# Side-chain changes in a minibinder against a YbaK domain protein

A phenylalanine sits on a strand of the target, offering its aromatic ring amid a site rich in charged side chains. The target is a YbaK/proline--tRNA ligase associated domain protein from Bacillota, and the binder has 63 residues forming two helices.

Target sequence: MKQKVLETLDRLHIPYECEDHPAAYTMEEIEALHLTRPNESIAKNLFLRDGSGKRHFLVLAAGDKPVDLKTLRQTIGSSRLSFASEERLMKHLKVTKGSVSPMGILNDEHLAVEVFIDEELKDSSCIGVHPNDNTATVWISCADLEQVIRHHGNSVTYIPV

Starting binder: NRRRRRRRRRRRILRVGLSMLRIKKSVLIESMKDGNATAENIREDLKAFVDFARELLEFVKRN

Predicted complex (target, then binder):
């Protein structure tokens, strides 16, 4: 899991920092481990589905701002949005709730997950993501994260969130 | 200083958690109103709400 993420980054010649750490599940644990960088943009990972459950979306939302699912559905062009179950998360991205990461896209063999990135993150040089393993954190630019997603083959769109 | 930071962090986490719980409740209510939602869709939305409420309760019990 982690090794495949790092190998992908190496193959694509993407510069990154990686730090191994004890498993961190809560914000308290993350803060206690000092898993931050000074210029880091904070992103939340939302794994959503449409009302029928036929479409799945991975949305990276900037920071602390509230996310309005009613507005988001119109921007994305979907029916009503729901949070996808842990079963759907494991089916499509092969990760658990504690390890949700856009790097999970590398496990989406059917290219079924549509990725949307908050346009506020577009110019970030530093976003921290798990390499599908909550015992490590990788820091890369948003442009390079977009490259990973596009190289794998999923759609990725910048949107206002 | 350290005690004050913990209290501010606790309040922020609780505020964000309550906001998220409100969103999950809204999602559940909308699925119940949706004439095209299946019982399974409603059950998934109900589970998401209940599971998050339990997580928030555990946070409050520990902090």
């Amino acid at each position: 899991m982690k090794q495949k993420v790092l190998e992908t980054l190496d193959r694509l010649h993407i510069p990154y920092e990686c730090e191994d750490h004890p498993a961190a599940y809560t914000m308290e644990e993350i803060e206690a481990l000092h898993l931050t960088r000074p210029n880091e943009s904070i992103a939340k990972n939302l794994f959503l589905r449409d009302g029928s459950g036929k479409r799945h979306f991975l949305v990276l939302a900037a920071g602390d701002k509230p996310v309005d699912l009613k507005t988001l559905r119109q921007t994305i062009g979907s029916s009503r949005l729901s949070f996808a179950s842990e079963e759907r998360l494991m089916k499509h991205l092969k990760v658990t709730k504690g390890s949700v990461s856009p790097m999970g896209i590398l496990n989406d063999e059917h290219l079924a997950v549509e990725v949307f990135i908050d346009e506020e993150l577009k110019d970030s040089s530093c976003i921290g993501v798990h390499p599908n393993d909550n015992t490590a954190t990788v820091w890369i630019s948003c442009a390079d994260l977009e490259q990973v997603i596009r190289h794998h083959g999923n759609s990725v769109t910048y949107i206002p969130v | 200083n350290r005690r004050r930071r913990r209290r501010r962090r606790r309040r922020r986490i609780l505020r964000v958690g309550l906001s998220m719980l409100r969103i999950k409740k809204s999602v559940l209510i909308e699925s119940m109103k949706d004439g095209n939602a299946t019982a399974e869709n409603i059950r998934e939305d109900l589970k998401a709400f209940v599971d998050f409420a339990r997580e928030l309760l555990e946070f409050v019990k520990r902090n």

That ring, target Phe83, initially meets Met20, Ile23 and Lys24 of binder helix 1. All structures and binding effects here are predictions, so experiments might show otherwise. Each design alters the best binder so far, called the incumbent, and is compared with it.

## F59L

Binder Phe59, in helix 2, grazes target Glu28. With leucine, predicted affinity is about the same, and the incumbent stays. Leu59 brushes target Thr26 instead, apparently trading one marginal contact for another.

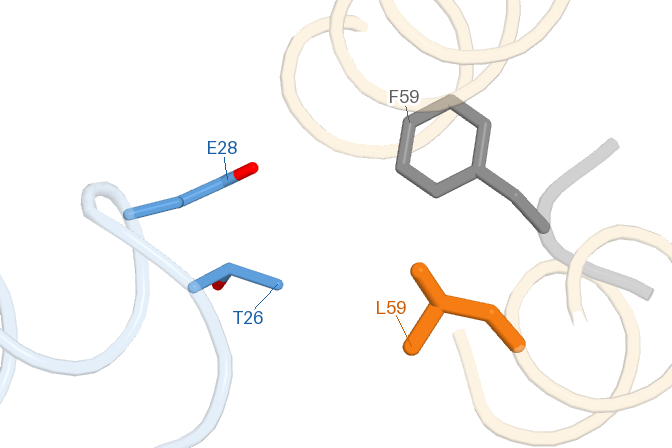
F59L near target Thr26 and Glu28, with the old side chain gray, the new one orange and target residues blue. The close-ups each come from a single predicted structure, whose polar contacts are dashed; some don't hold up in repeat predictions, and the text doesn't count them.

## N41D

Asn41, in binder helix 2, lightly touches target Arg49 and Gly51. The aspartate design is expected to be a much stronger binder and becomes the incumbent. Asp41 forms salt bridges with target Arg49 and Arg80, which probably explains the gain. The pose also shifts, bringing binder Arg12 and Val16 against the target.

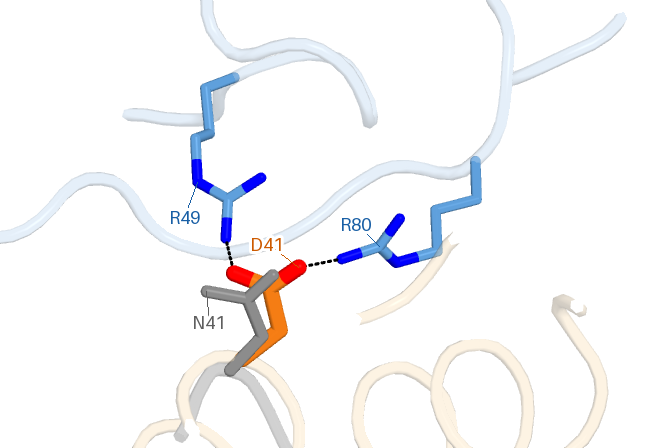
N41D with target Arg49 and Arg80, the old binder laid onto the new pose.

## R15P/V27L

In helix 1, binder Arg15 rests on target Asp64, and binder Val27 on target Leu69, Ser82 and Phe83. The pair is computed to be strongly unfavorable. Both new residues keep those partners, but binder Met20 leaves Phe83. Proline may distort the helix, or leucine may crowd the interface.

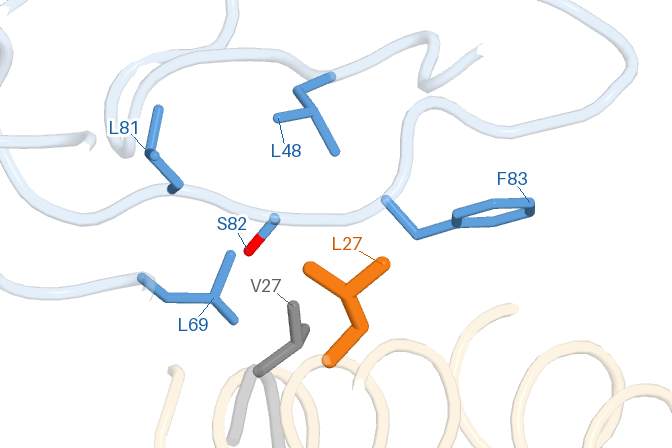
V27L among target Leu48, Leu69, Leu81, Ser82 and Phe83.

## A37E

Ala37, in the binder's loop, just reaches target Arg80. Predicted affinity is far lower with glutamate. No reliable pose emerges, so contacts cannot explain the loss.

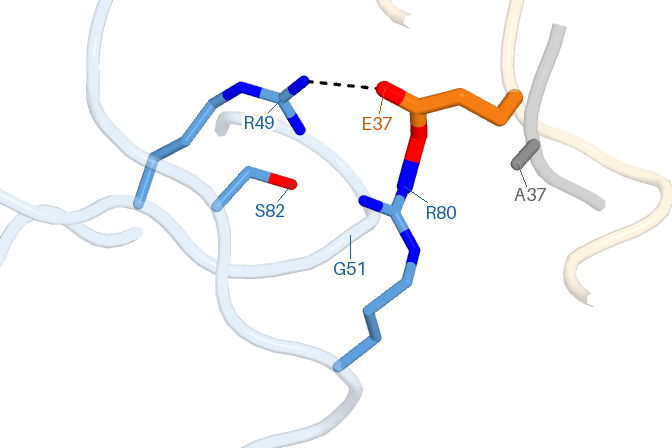
A37E near target Arg49, Gly51, Arg80 and Ser82.

## R9V/E30P

Binder Arg9 lies against target His34 and hydrogen-bonds to it, while binder Glu30 skims target Arg80. These changes are expected to hurt greatly. The binder's placement becomes uncertain. Proline lacks a backbone amide hydrogen and valine forms helices poorly, so either might unsettle helix 1.

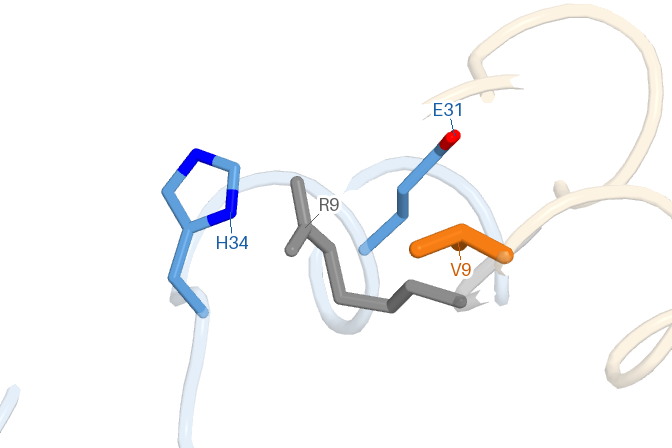
R9V laid onto the earlier design's pose, with target Glu31 and His34.

## R22E/D41R

Binder Arg22 has no lasting target contact, whereas binder Asp41 bridges target Arg49 and Arg80. This design is expected to be a much weaker binder. Glu22 stays unengaged, and Arg41 hydrogen-bonds to target Ser82 but puts positive charge beside Arg49. Replacing attraction with repulsion is the likeliest cause.

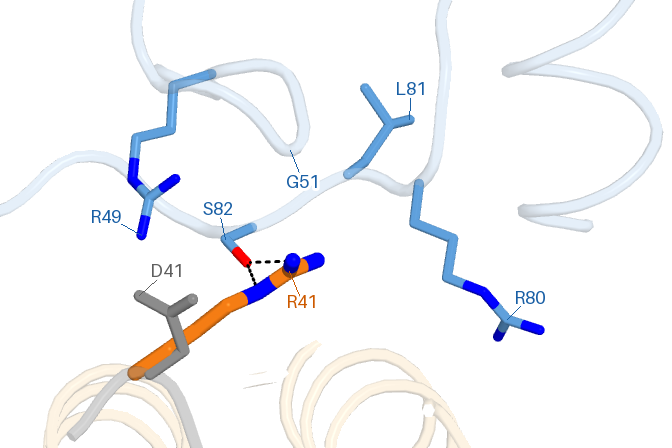
D41R with target Arg49, Gly51, Arg80, Leu81 and Ser82.

## V16A/R22E

Binder Val16 nestles against target Lys44, Gly63 and Asp64, while binder Arg22 has no steady partner. Predicted affinity is lower for the pair. Ala16 keeps only Gly63, adding a backbone hydrogen bond to it. Reduced packing may be responsible, though the charge reversal could contribute.

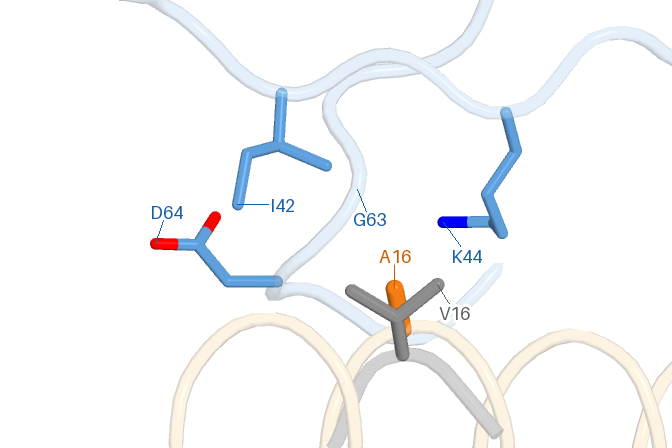
V16A beside target Ile42, Lys44, Gly63 and Asp64.

## R12M/D45F

Binder Arg12 forms a salt bridge with target Glu40 and leans on target Ile42. In helix 2, binder Asp45 hydrogen-bonds to target Ser82. The combination is computed to be unfavorable. Met12 retains Ile42, Phe45 finds no stable partner, and a shifted pose takes binder Met20 and Ile23 off target Phe83. Losing that packing and the Ser82 bond plausibly matters.

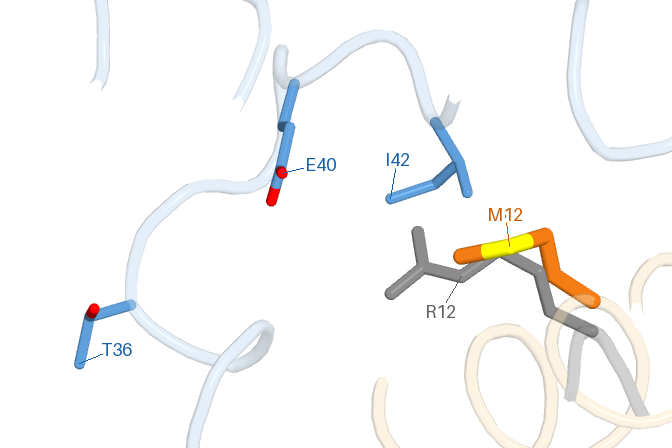
R12M near target Thr36, Glu40 and Ile42.

## I13L/D45G

Binder Ile13 contacts target Met27 and Glu31, and binder Asp45 bonds to target Ser82. Predicted affinity is much lower, and the complex has no dependable pose. Glycine removes a carboxylate and may loosen helix 2, but its effect cannot be separated from leucine's.

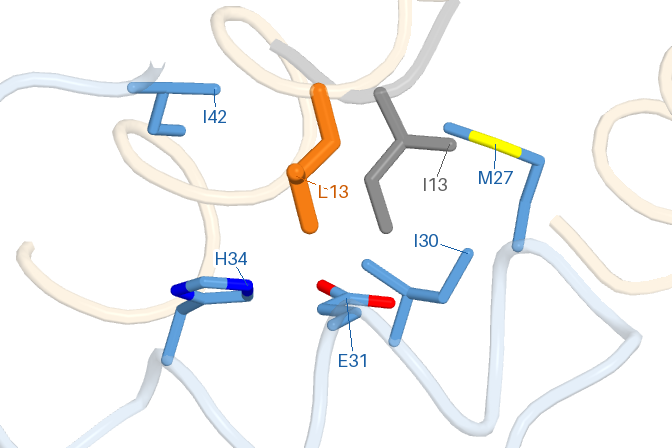
I13L with target Met27, Ile30, Glu31, His34 and Ile42.

## R12L/I13T

Binder Arg12 engages target Glu40 and Ile42, while its neighbor Ile13 meets target Met27 and Glu31. Together the changes are expected to help, and both are carried forward. Leu12 fits against target His34, Leu35 and Ile42. Thr13 keeps Glu31 and hydrogen-bonds to His34, and binder Arg10 gains a backbone hydrogen bond to Glu31. A nonpolar side chain beside a small polar one seems to suit this mixed surface.

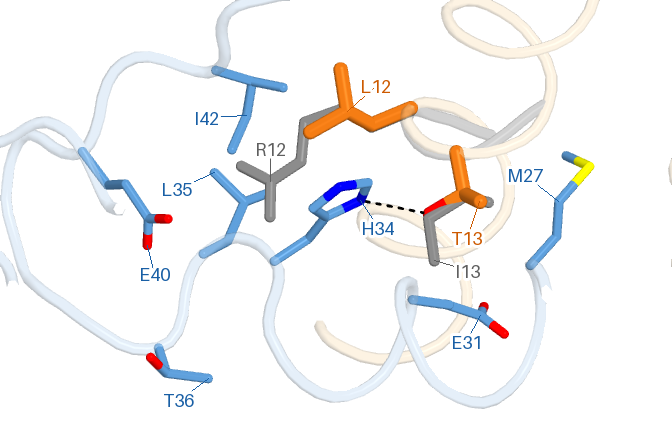
R12L/I13T with target Met27, Glu31, His34, Leu35, Thr36, Glu40 and Ile42.

## V27N

Binder Val27 sits against target Leu69, Ser82 and Phe83. Asparagine is computed to be highly unfavorable. No trustworthy pose results, but burying an amide among largely nonpolar neighbors would probably cost hydrogen bonds to water.

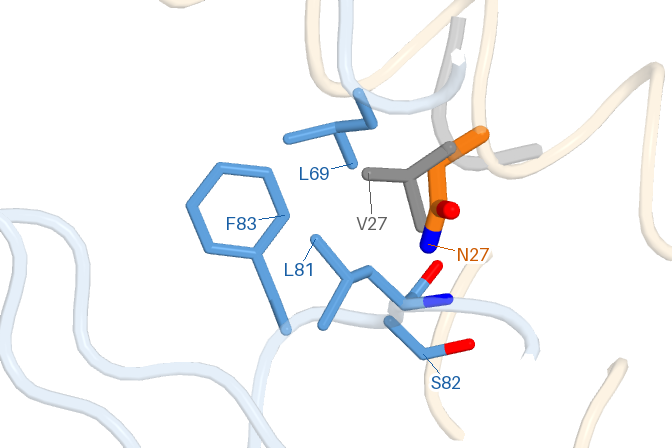
V27N beside target Leu69, Leu81, Ser82 and Phe83.

## I23Y

Binder Ile23 lies among target Lys44, Leu46, Val67 and Phe83. With tyrosine, the design is expected to be a far weaker binder. Its position is unresolved, perhaps because the large ring and its hydroxyl cannot fit this mostly hydrophobic patch.

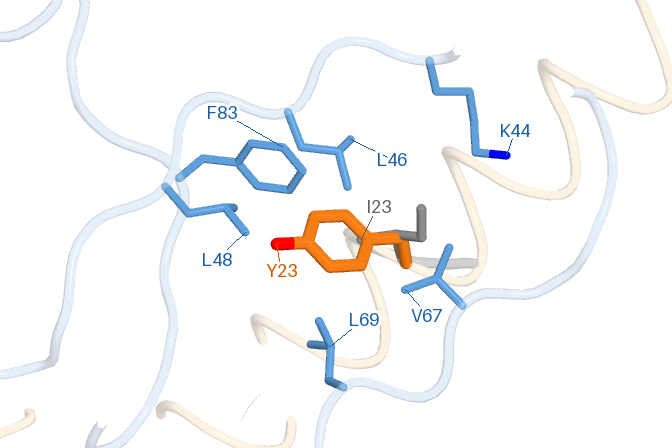
I23Y laid onto the earlier design's pose, with target Lys44, Leu46, Leu48, Val67, Leu69 and Phe83.

## L12E/E44D

Binder Leu12 covers target His34, Leu35 and Ile42, while binder Glu44 grazes target Arg49. The pair is expected to hurt. Glu12 lands near the likewise negative target Asp64, Asp44 has no consistent contact, and binder Thr13 loses His34. Repulsion and lost packing are plausible causes.

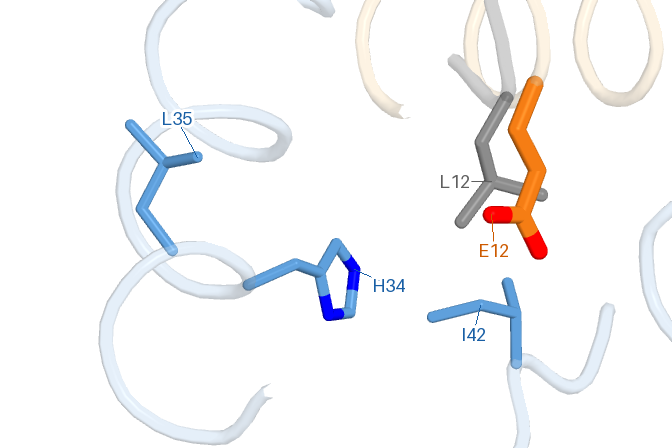
L12E near target His34, Leu35 and Ile42.

## G17A/L56V

Binder Gly17 brushes target Met27, which binder Leu56 contacts more fully from helix 2. Predicted affinity is essentially unchanged, so the incumbent remains. Ala17 now presses on Met27 while Val56 scarcely reaches it, suggesting that gains and losses cancel.

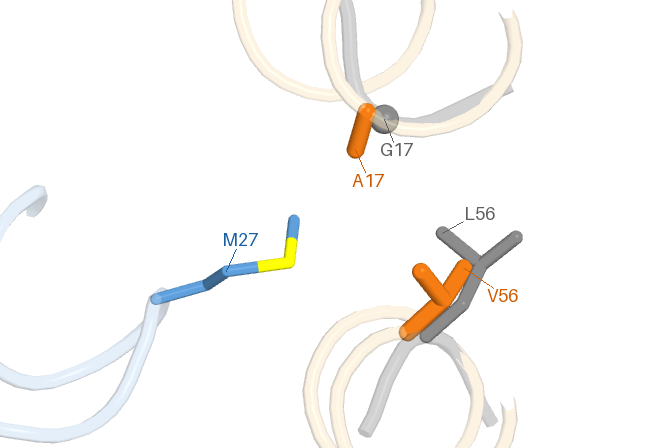
G17A/L56V around target Met27.

## L12F/D41V

Binder Leu12 touches target His34, Leu35 and Ile42, and binder Asp41 pairs with target Arg49 and Arg80. This combination is computed to be very unfavorable. Phe12 contacts Ile42 and target Asp64, binder Thr13 loses its hydrogen bond, and Val41 only skims Arg49. The missing salt bridges probably matter, though the bulky ring may share the blame.

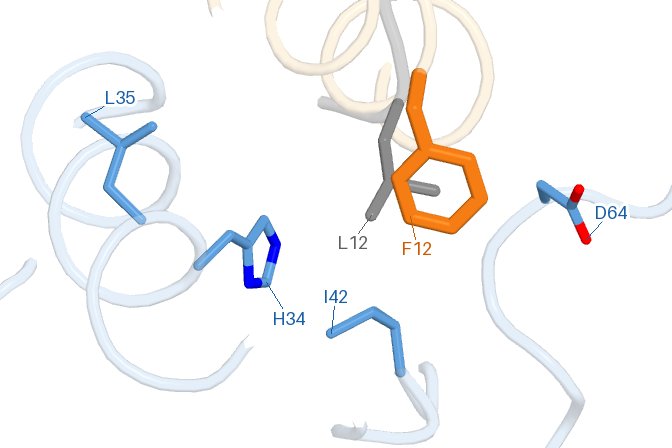
L12F with target His34, Leu35, Ile42 and Asp64.

## S26Q/V27A

Binder Ser26 and Val27 both contact target Leu69, with Val27 also meeting target Ser82 and Phe83. Predicted affinity is higher, making this design the incumbent. Gln26 lies along target Asp68 and Leu69, hydrogen-bonding to the former and to the latter's backbone. Ala27 makes only light contacts, while binder Glu30 gains a salt bridge to target Lys70. Glutamine's reach may supply the gain, or alanine may let the helix settle.

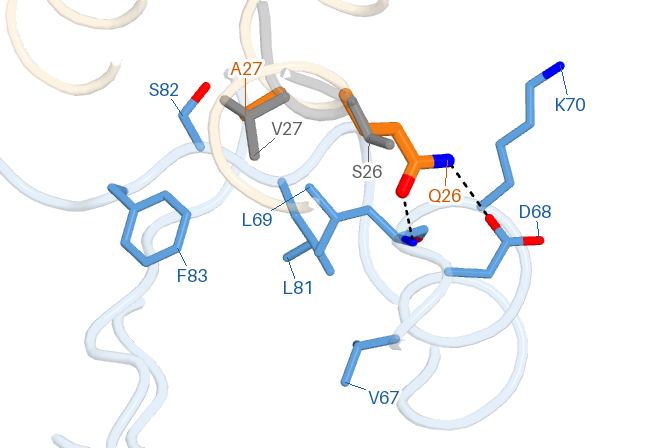
S26Q/V27A with target Val67, Asp68, Leu69, Lys70, Leu81, Ser82 and Phe83.

## Q26V

Binder Gln26 hydrogen-bonds to target Asp68 and the backbone of target Leu69. Valine is expected to hurt. It hardly reaches Leu69, and binder Glu30 loses its salt bridge to target Lys70. Since Ala27 is unchanged, this suggests that glutamine's long polar side chain contributes in itself.

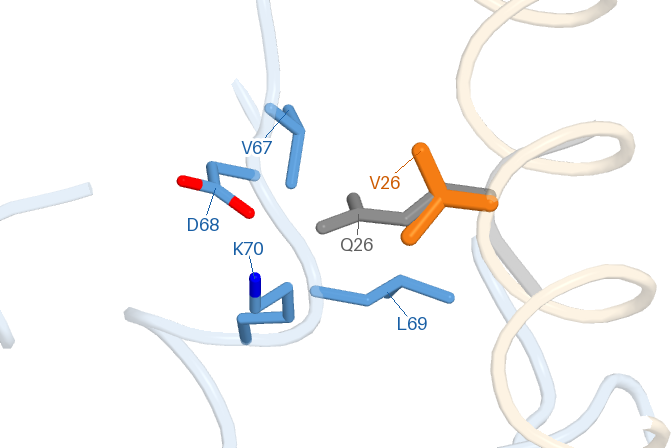
Q26V beside target Val67, Asp68, Leu69 and Lys70.

## R12L/I13T/S26Q/V27A/N41D

The best design overall carries these five changes. It has a confidently modelled interface and is expected to be a much stronger binder than the starting design.

Final binder: NRRRRRRRRRRLTLRVGLSMLRIKKQALIESMKDGNATAEDIREDLKAFVDFARELLEFVKRN

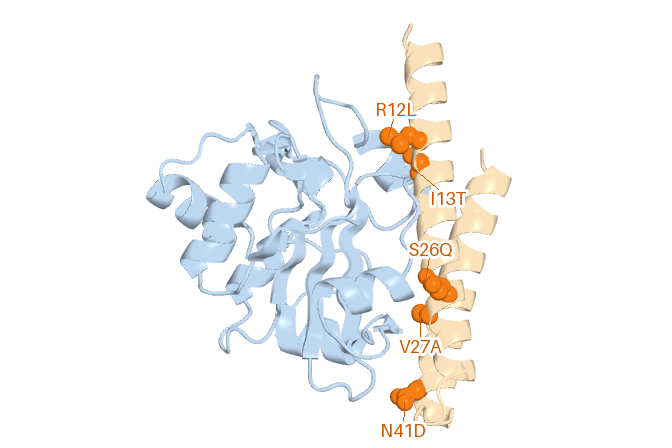
The final complex, with the target pale blue, the binder pale orange and side chains that differ from the start as orange spheres.

## What this target wants

The predictions favor acidic residues facing target Arg49 and Arg80. Binder Asp41 is the clearest case, accompanied by Asp34, Glu44 and Asp45. Placement matters, since glutamate at binder position 37 is strongly disfavored.

Around target Phe83, they favor nonpolar packing by binder Met20 and Ile23, with a small nonpolar residue at position 27. Nearby, binder position 26 prefers glutamine, which reaches target Asp68 and Leu69. Earlier in helix 1, the favored binder arrangement is Leu12 with Thr13 against target His34, plus Val16 against target Lys44 and Asp64.

The predictions argue against tyrosine at binder position 23, valine at 26 and asparagine at 27. Less directly, because these changes come in pairs, they discourage prolines in helix 1, a negative charge at position 12, and removing the binder's carboxylate at 41 or 45.